User: How can a small protein cover a site that combines greasy side chains, an exposed strand edge and scattered charges? It has to bury the first while finding hydrogen bonds or water for the others. The target is an AraC family ligand binding domain-containing protein from Bacteroidaceae, and the binder has 64 residues.

Target: MTRLPRHRVSDISETGIRLRLFSPDNIRETPVNYVHQDDYYIFGFIESGTCNIRIDFKDYELAVNKTALILPGQVHCFTHSDQLSAYLLMIDSVFVEETSQRAFEQYTLTSQLICLSPQQQFSIAAITSSP

Starting binder: HKKSYPDKEFELDDKRYVARKYDNGDVVIFLKDGDKKKKLSKKESVRIYLKKILPSLGLDFLFQ

Predicted complex (target, then binder):
């Protein structure tokens, strides 16, 4: 048995795609603050506020101009947050095509964060925050 | 009988899709065919949803 929690695909979605909302006013939904890994992809989009995350033993600060991409099997935890309003997009790795998996792996060899222009921030907000 | 938010339409590659978000956060993608909607498989839904968001992240070059 491993010491490190691994969140399973069955915990995220019956559809393979799940969006979670974190906000200062919703204390029932808080970022996972213990060290773990997942069998799904995570894209973290900050709407306002900031948070700190440790991924594969490196520390990152996330804000509205940055998105985190976390791959299945990457060890991570949220360590601190400040008035965080964010969307967490979770995608079951089983349904991600092999070519996409390789592209994401290749990207994270050189970067863990995606720096967003103001236009990109606006476009992402329209996709994630809209009911 | 899950509750959902209003459907959100979008276009990709000259086809029309609908993203349906449920109150538990699950997202399902439908392909529009005239007045009807066809629910995509999980694999197809993920493929289409990623293709929708990747350009907004500046990552579509990874899939050239």
């Amino acid at each position: 048995m491993t010491r490190l929690p691994r969140h399973r695909v069955s915990d995220i979605s019956e559809t393979g795609i799940r969006l979670r909302l974190f906000s200062p006013d919703n204390i029932r939904e808080t970022p996972v603050n213990y060290v773990h890994q997942d069998d799904y992809y995570i894209f973290g989009f900050i709407e306002s506020g900031t948070c700190n995350i440790r991924i594969d033993f490196k520390d990152y600060e996330l804000a509205v101009n940055k998105t985190a991409l976390i791959l299945p099997g990457q060890v991570h935890c949220f360590t601190h947050s400040d008035q965080l309003s964010a969307y967490l997009l979770m995608i079951d790795s089983v349904f991600v095509e092999e070519t996409s998996q390789r592209a994401f792996e290749q990207y994270t060899l050189t970067s863990q964060l995606i720096c967003l222009s103001p236009q990109q921030q606006f476009s992402i907000a329209a996709i994630t925050s809209s009911p | 009988h899950k509750k959902s938010y209003p459907d959100k339409e979008f276009e990709l590659d000259d086809k029309r899709y609908v993203a349906r978000k449920y109150d538990n956060g699950d997202v399902v993608i439908f392909l529009k065919d005239g007045d009807k909607k066809k629910k995509l498989s999980k694999k197809e839904s993920v493929r289409i949803y990623l293709k929708k968001i990747l350009p907004s992240l500046g990552l579509d070059f990874l899939f050239q």

Expert: The starting binder pairs its third strand with the backbone of target I17 and L19, and lays two helices over a hydrophobic surface that includes target F43, F95, F104 and I124. Every structure and binding effect here is computed, not measured.

User: Binder K21 grazes target L19, T128 and S130, while binder F63 rests on target S100, A103 and F104. What about K to R at position 21 with F to L at position 63?

Expert: The pair is computed to be neutral, so the start remains the running best. The arginine settles against target L19 and S130, but the leucine finds no steady partner. A gain and a loss may cancel.

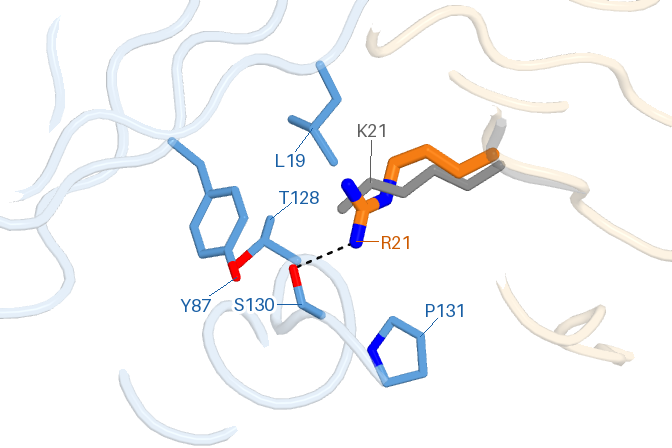
K to R at position 21 near target L19 and S130, with the old side chain gray, the new one orange and target residues blue. Only one of the repeated predictions is pictured each time, with dashes for its possible hydrogen bonds; the discussion ignores those that don't recur across predictions.

User: What about V to A at position 28, a strand residue touching target T15, with S to L at position 56, in the first helix against target I124?

Expert: This candidate is computed to be favorable and becomes the running best. The alanine only brushes target T15, while the leucine meets target I127 and makes a backbone hydrogen bond to target Q120. Added hydrophobic cover may help, though neither substitution is tested alone.

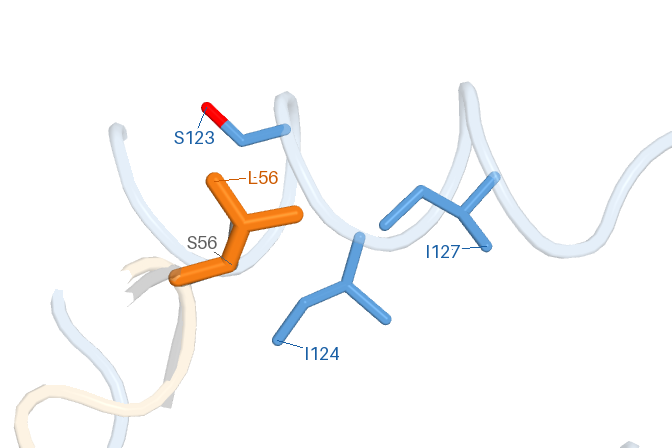
S to L at position 56, beside target S123, I124 and I127.

User: Take D to F at position 26, V to L at position 46 and F to L at position 63. The aspartate hydrogen-bonds to target S13 and forms a salt bridge with target R18, the valine sits among target I17, I91, F95 and V96, and the phenylalanine lies by target F104.

Expert: Together they are computed to be strongly unfavorable and are dropped. No reliable bound arrangement emerges, so lost polar contacts and crowding at position 46 are only possible explanations.

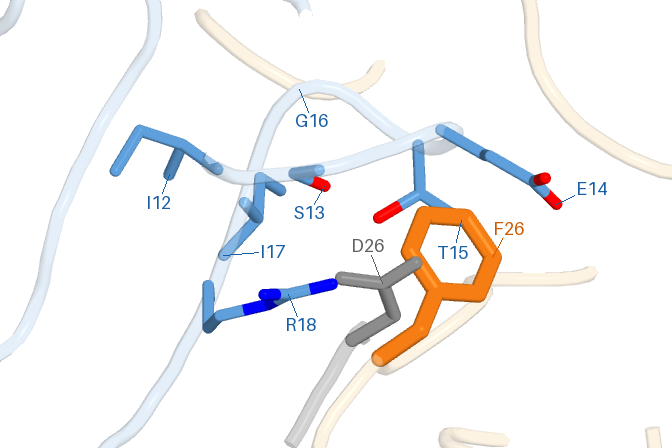
D to F at position 26, laid onto the earlier pose near target S13, T15 and R18.

User: Binder G25 pairs with the backbone of target L19, and binder K43 skims target F95 and E97. How do G to A at position 25 and K to Y at position 43 fare?

Expert: They are computed to be neutral and are not kept. The alanine preserves the pairing and touches target R18, while the tyrosine contacts target F95 and hydrogen-bonds to target E97. Binder K8 and K42 lose hydrogen bonds, perhaps offsetting this.

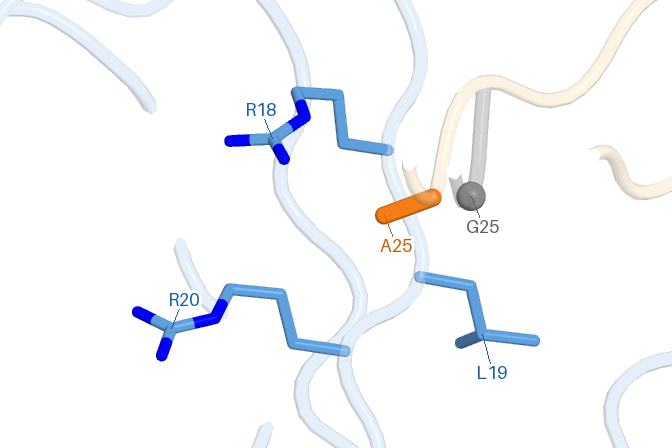
G to A at position 25, with target R18, L19 and R20.

User: Consider S to Y at position 45, V to W at position 46 and L to I at position 62. The serine hardly reaches target I17, the valine nestles by target I91 and F95, and the leucine leans on target Y107.

Expert: The result is computed to be strongly unfavorable, and the running best stands. The binder cannot be placed with confidence. Neighboring bulky rings may keep the first helix from seating.

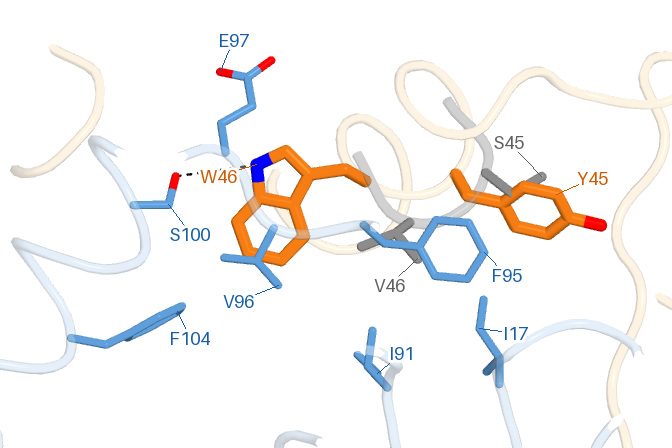
V to W at position 46 and S to Y at position 45, near target I17, I91 and F95.

User: What of K to M at position 21, just within reach of target T128 and S130, with L to Y at position 59, in the second helix against target Y107 and I114?

Expert: The effect is computed to be negligible, so neither carries forward. The methionine meets target L19 and P131, and the tyrosine adds target F43 and a hydrogen bond to the backbone of target L69. Binder L50, L56 and L57 lose contacts, suggesting a trade.

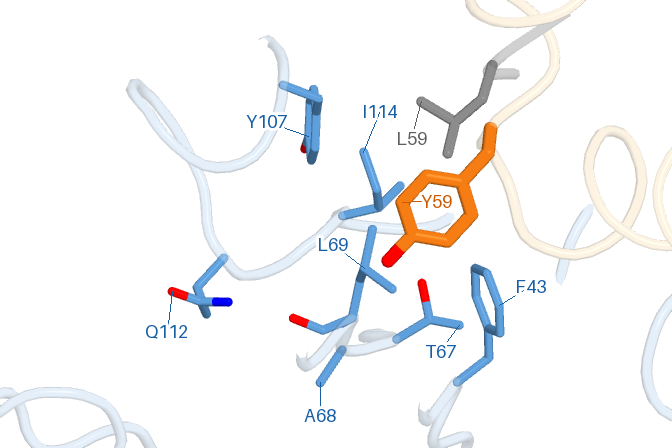
L to Y at position 59, among target F43, L69, Y107 and I114.

User: And G to E at position 25, opposite target L19, with L to I at position 62, on target Y107?

Expert: This is computed to be neutral and is set aside. The glutamate retains the strand pairing and forms a salt bridge with target R20, but also approaches target E29. That repulsion, and the isoleucine's lack of steady contact, may cancel the benefit.

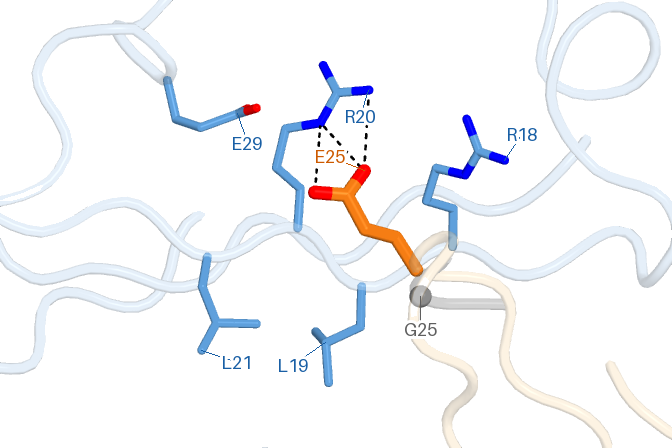
G to E at position 25, near target R18, R20 and E29.

User: Binder K43 lightly touches target F95 and E97, and binder L57 sits among target F43, F45, I114 and I124. What follows from K to W at position 43 and L to W at position 57?

Expert: They are computed to make little difference, leaving the running best in place. Binder W43 rests on target F95. Binder W57 gives up target F45 but hydrogen-bonds to the backbone of target G44. There seems to be room for a large ring, without an evident reward.

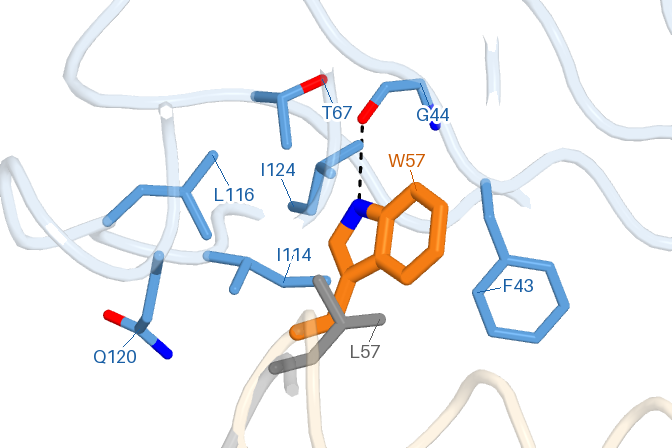
L to W at position 57, with target F43, G44, I114 and I124.

User: In the third strand, try D to N at position 26 and V to I at position 27. The aspartate pairs with target R18 but lies near target E14, and the valine touches target I17 while its backbone binds target T15 and I17.

Expert: The combination is computed to be favorable, giving a new running best. The asparagine keeps the hydrogen bond to target S13, shedding both the salt bridge and the like-charge contact. The isoleucine preserves the valine's contacts, and binder K8 and K21 gain hydrogen bonds to the target's tail. Either reduced repulsion or fuller packing could be responsible.

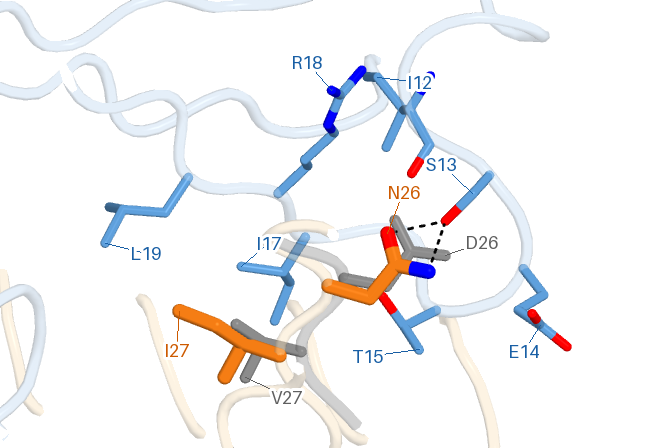
D to N at position 26 and V to I at position 27, along target S13, E14, I17 and R18.

User: What about I to V at position 27, S to Y at position 45 and F to I at position 63? The isoleucine lies on target I17, the serine grazes it, and the phenylalanine covers target S100, A103 and F104.

Expert: This candidate is computed to be strongly unfavorable and is discarded, with no dependable bound structure. Earlier designs accommodate valine at position 27, so suspicion falls elsewhere. Both candidates with tyrosine at position 45 fare badly, though neither isolates it.

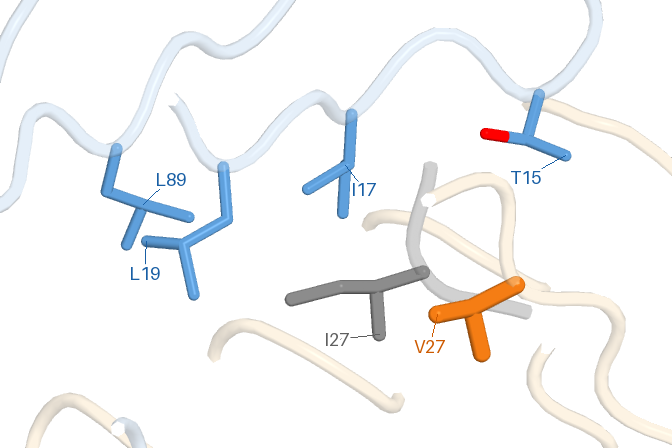
I to V at position 27, near target T15, I17 and L19.

User: Binder A19 has no steady target contact, and binder L56 touches target S123 and I124. How about A to W at position 19 with L to Y at position 56?

Expert: These are computed to be unfavorable, so the running best holds. The tryptophan reaches target T128 and the tyrosine adds target I127, but binder K8 and K21 lose hydrogen bonds to the target's tail. The added bulk may displace it.

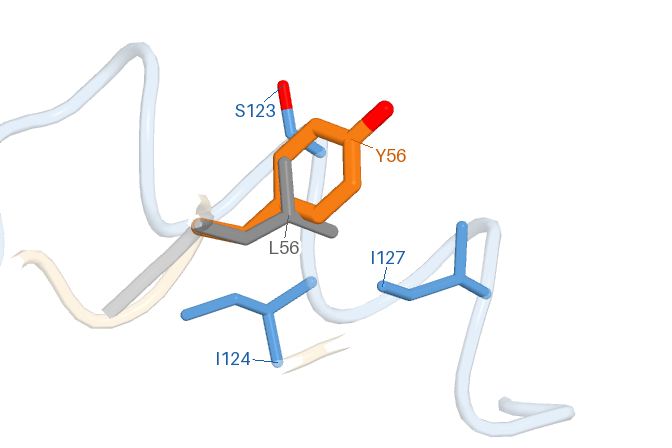
L to Y at position 56, beside target S123, I124 and I127.

User: Suppose the side chains shrink: L to V at position 12, S to G at position 45 and L to V at position 54. The first makes no lasting target contact, the second brushes target I17, and the third touches target F104.

Expert: The set is computed to be favorable and joins the running best. These positions keep much the same contacts, while binder K8 and I53 gain target I127 and binder I29 gains target I17. Smaller residues may let the binder settle closer, but no single substitution can take the credit.

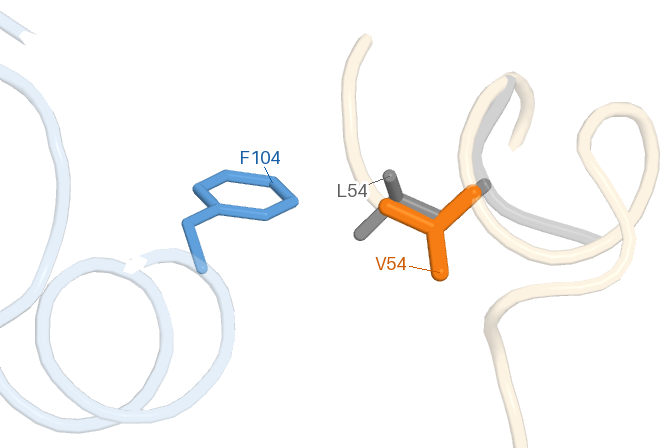
L to V at position 54, with target F104.

User: Binder K8 contacts target I127 and P131. Binder Y49 spans target I17, L89 and I127, hydrogen-bonding to the last one's backbone. What do K to T at position 8 and Y to P at position 49 do?

Expert: They are computed to be strongly unfavorable and are rejected. No convincing complex is predicted. Proline removes the bridging ring and lacks the backbone NH that a helix needs, making it the likelier cause, although losing the lysine may also matter.

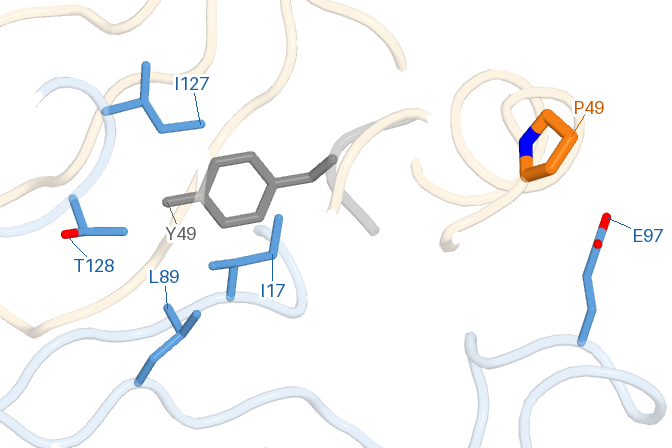
Y to P at position 49, laid onto the earlier pose near target I17, L89 and I127.

User: How about V to I at position 46, among target I17, I91, F95 and V96, with L to F at position 62, against target A103 and Y107?

Expert: The outcome is computed to be neutral, and neither is retained. The isoleucine exchanges target V96 for G16, and the phenylalanine adds target Q106. Binder L59 and F61 lose contacts as others gain them, so packing seems merely redistributed.

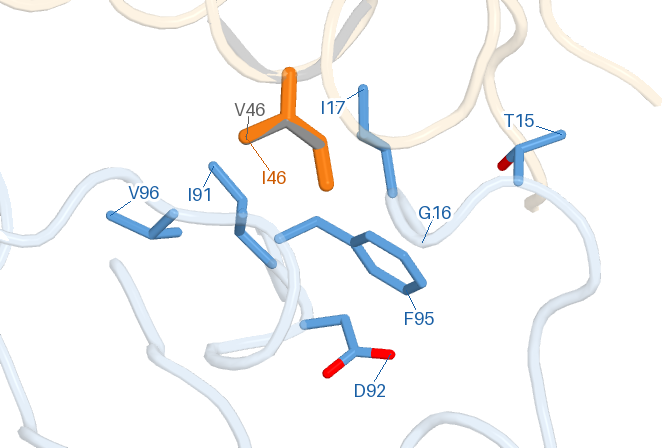
V to I at position 46, among target G16, I17, I91 and F95.

User: Binder K21 now hydrogen-bonds to the backbone of target T128, S129 and S130, and binder L57 touches target F43, F45, I114, L116 and I124. What about K to R at position 21 and L to M at position 57?

Expert: With the pair computed to be neutral, the running best stays. The arginine keeps those bonds and reaches target L19, while the methionine loses target F45 and I124. Each probably does enough of its predecessor's job.

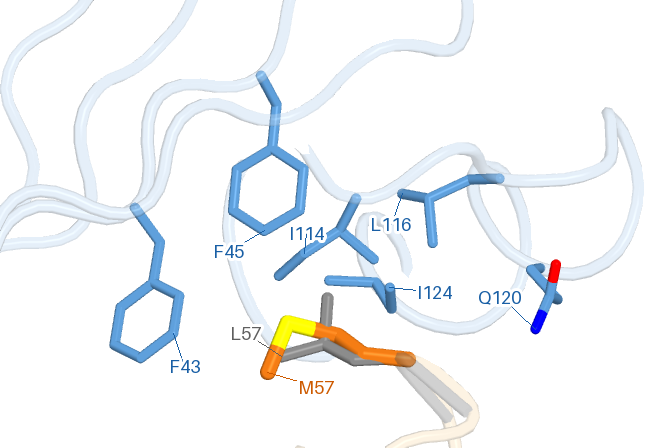
L to M at position 57, with target F43, F45, I114 and L116.

User: And Y to F at position 5, a loop residue on target P131, with L to Q at position 62, on target A103 and Y107?

Expert: Their effect is computed to be negligible, and they are left behind. The phenylalanine still meets target P131, suggesting the hydroxyl is dispensable. The glutamine makes no steady contact, but binder F61 picks up target A103 and F104, possibly compensating.

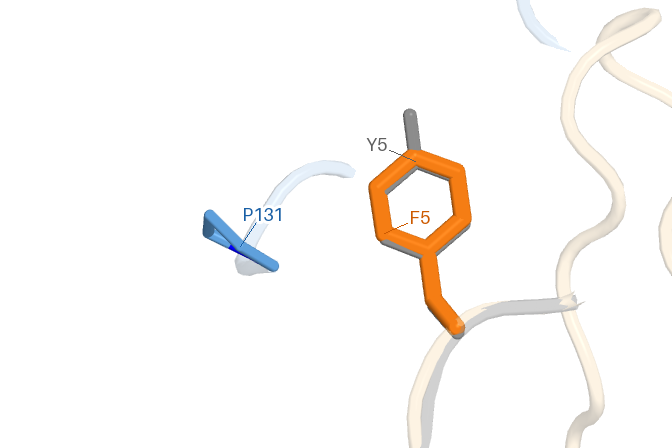
Y to F at position 5, beside target P131.

User: What if K to R at position 21, at the backbone of the target's tail, accompanies R to H at position 47, which rests against target E97?

Expert: That is computed to be neutral, leaving the running best unchanged. The arginine maintains the tail hydrogen bonds and the histidine hydrogen-bonds to target E97, so both polar sites appear to accept alternative partners.

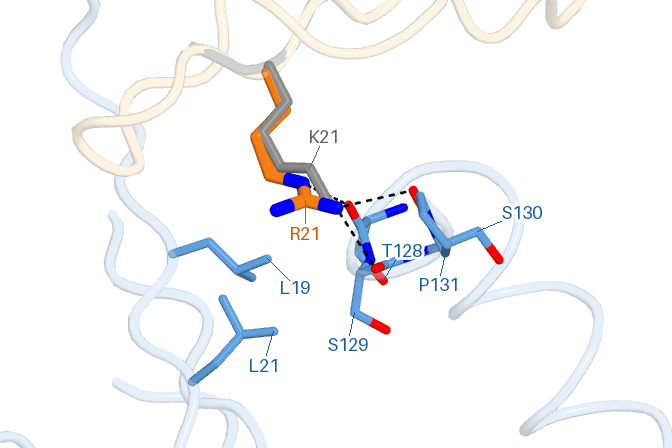
K to R at position 21, near target L19, T128, S129 and S130.

User: Binder I27 lies against target I17 and L19, and binder K52 against target I127. How do I to H at position 27 and K to R at position 52 fare?

Expert: They are computed to be strongly unfavorable and are not adopted. Both positions keep their partners, and although binder K8, N26 and K42 shift theirs, the contacts do not explain so large a drop. Burying polar histidine against hydrophobic side chains may be costly.

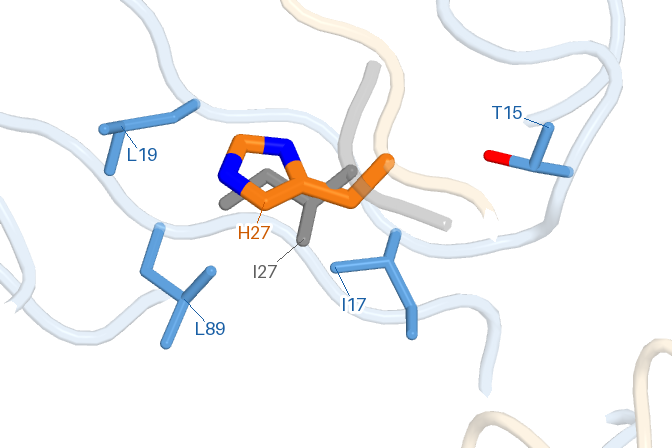
I to H at position 27, near target I17, L19 and L89.

User: Which design is best overall?

Expert: It is the one carrying V12, N26, I27, A28, G45, V54 and L56. It is computed to be far more favorable than the start, with a confidently predicted interface.

Final binder: HKKSYPDKEFEVDDKRYVARKYDNGNIAIFLKDGDKKKKLSKKEGVRIYLKKIVPLLGLDFLFQ

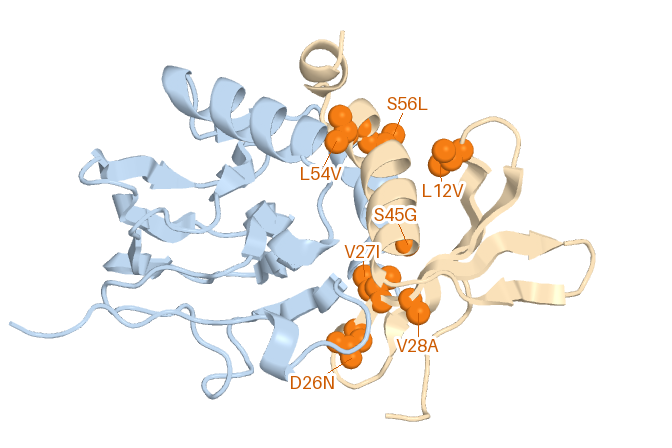
The final complex, with the target pale blue, the binder pale orange and side chains that differ from the start as orange spheres.

User: What does this target want from a binder?

Expert: The predictions favor a strand whose backbone at positions 25 and 27 pairs with target L19 and I17, with a polar residue such as asparagine at 26 and an aliphatic one at 27. Binder V46, Y49, L50, I53, V54, L56 and L57 supply the helical face that covers the hydrophobic surface, extended by binder L59 and F63. Lysine at 8, and lysine or arginine at 21, hold the backbone of the target's tail.

Positions 25, 43, 57 and 62 tolerate variety, but extra contacts alone bring no predicted gain. Because the substitutions come in groups, the cautions are inferences: keep position 45 small and 46 valine or isoleucine, and avoid phenylalanine at 26, histidine at 27, proline at 49, and large rings at 19 and 56 together.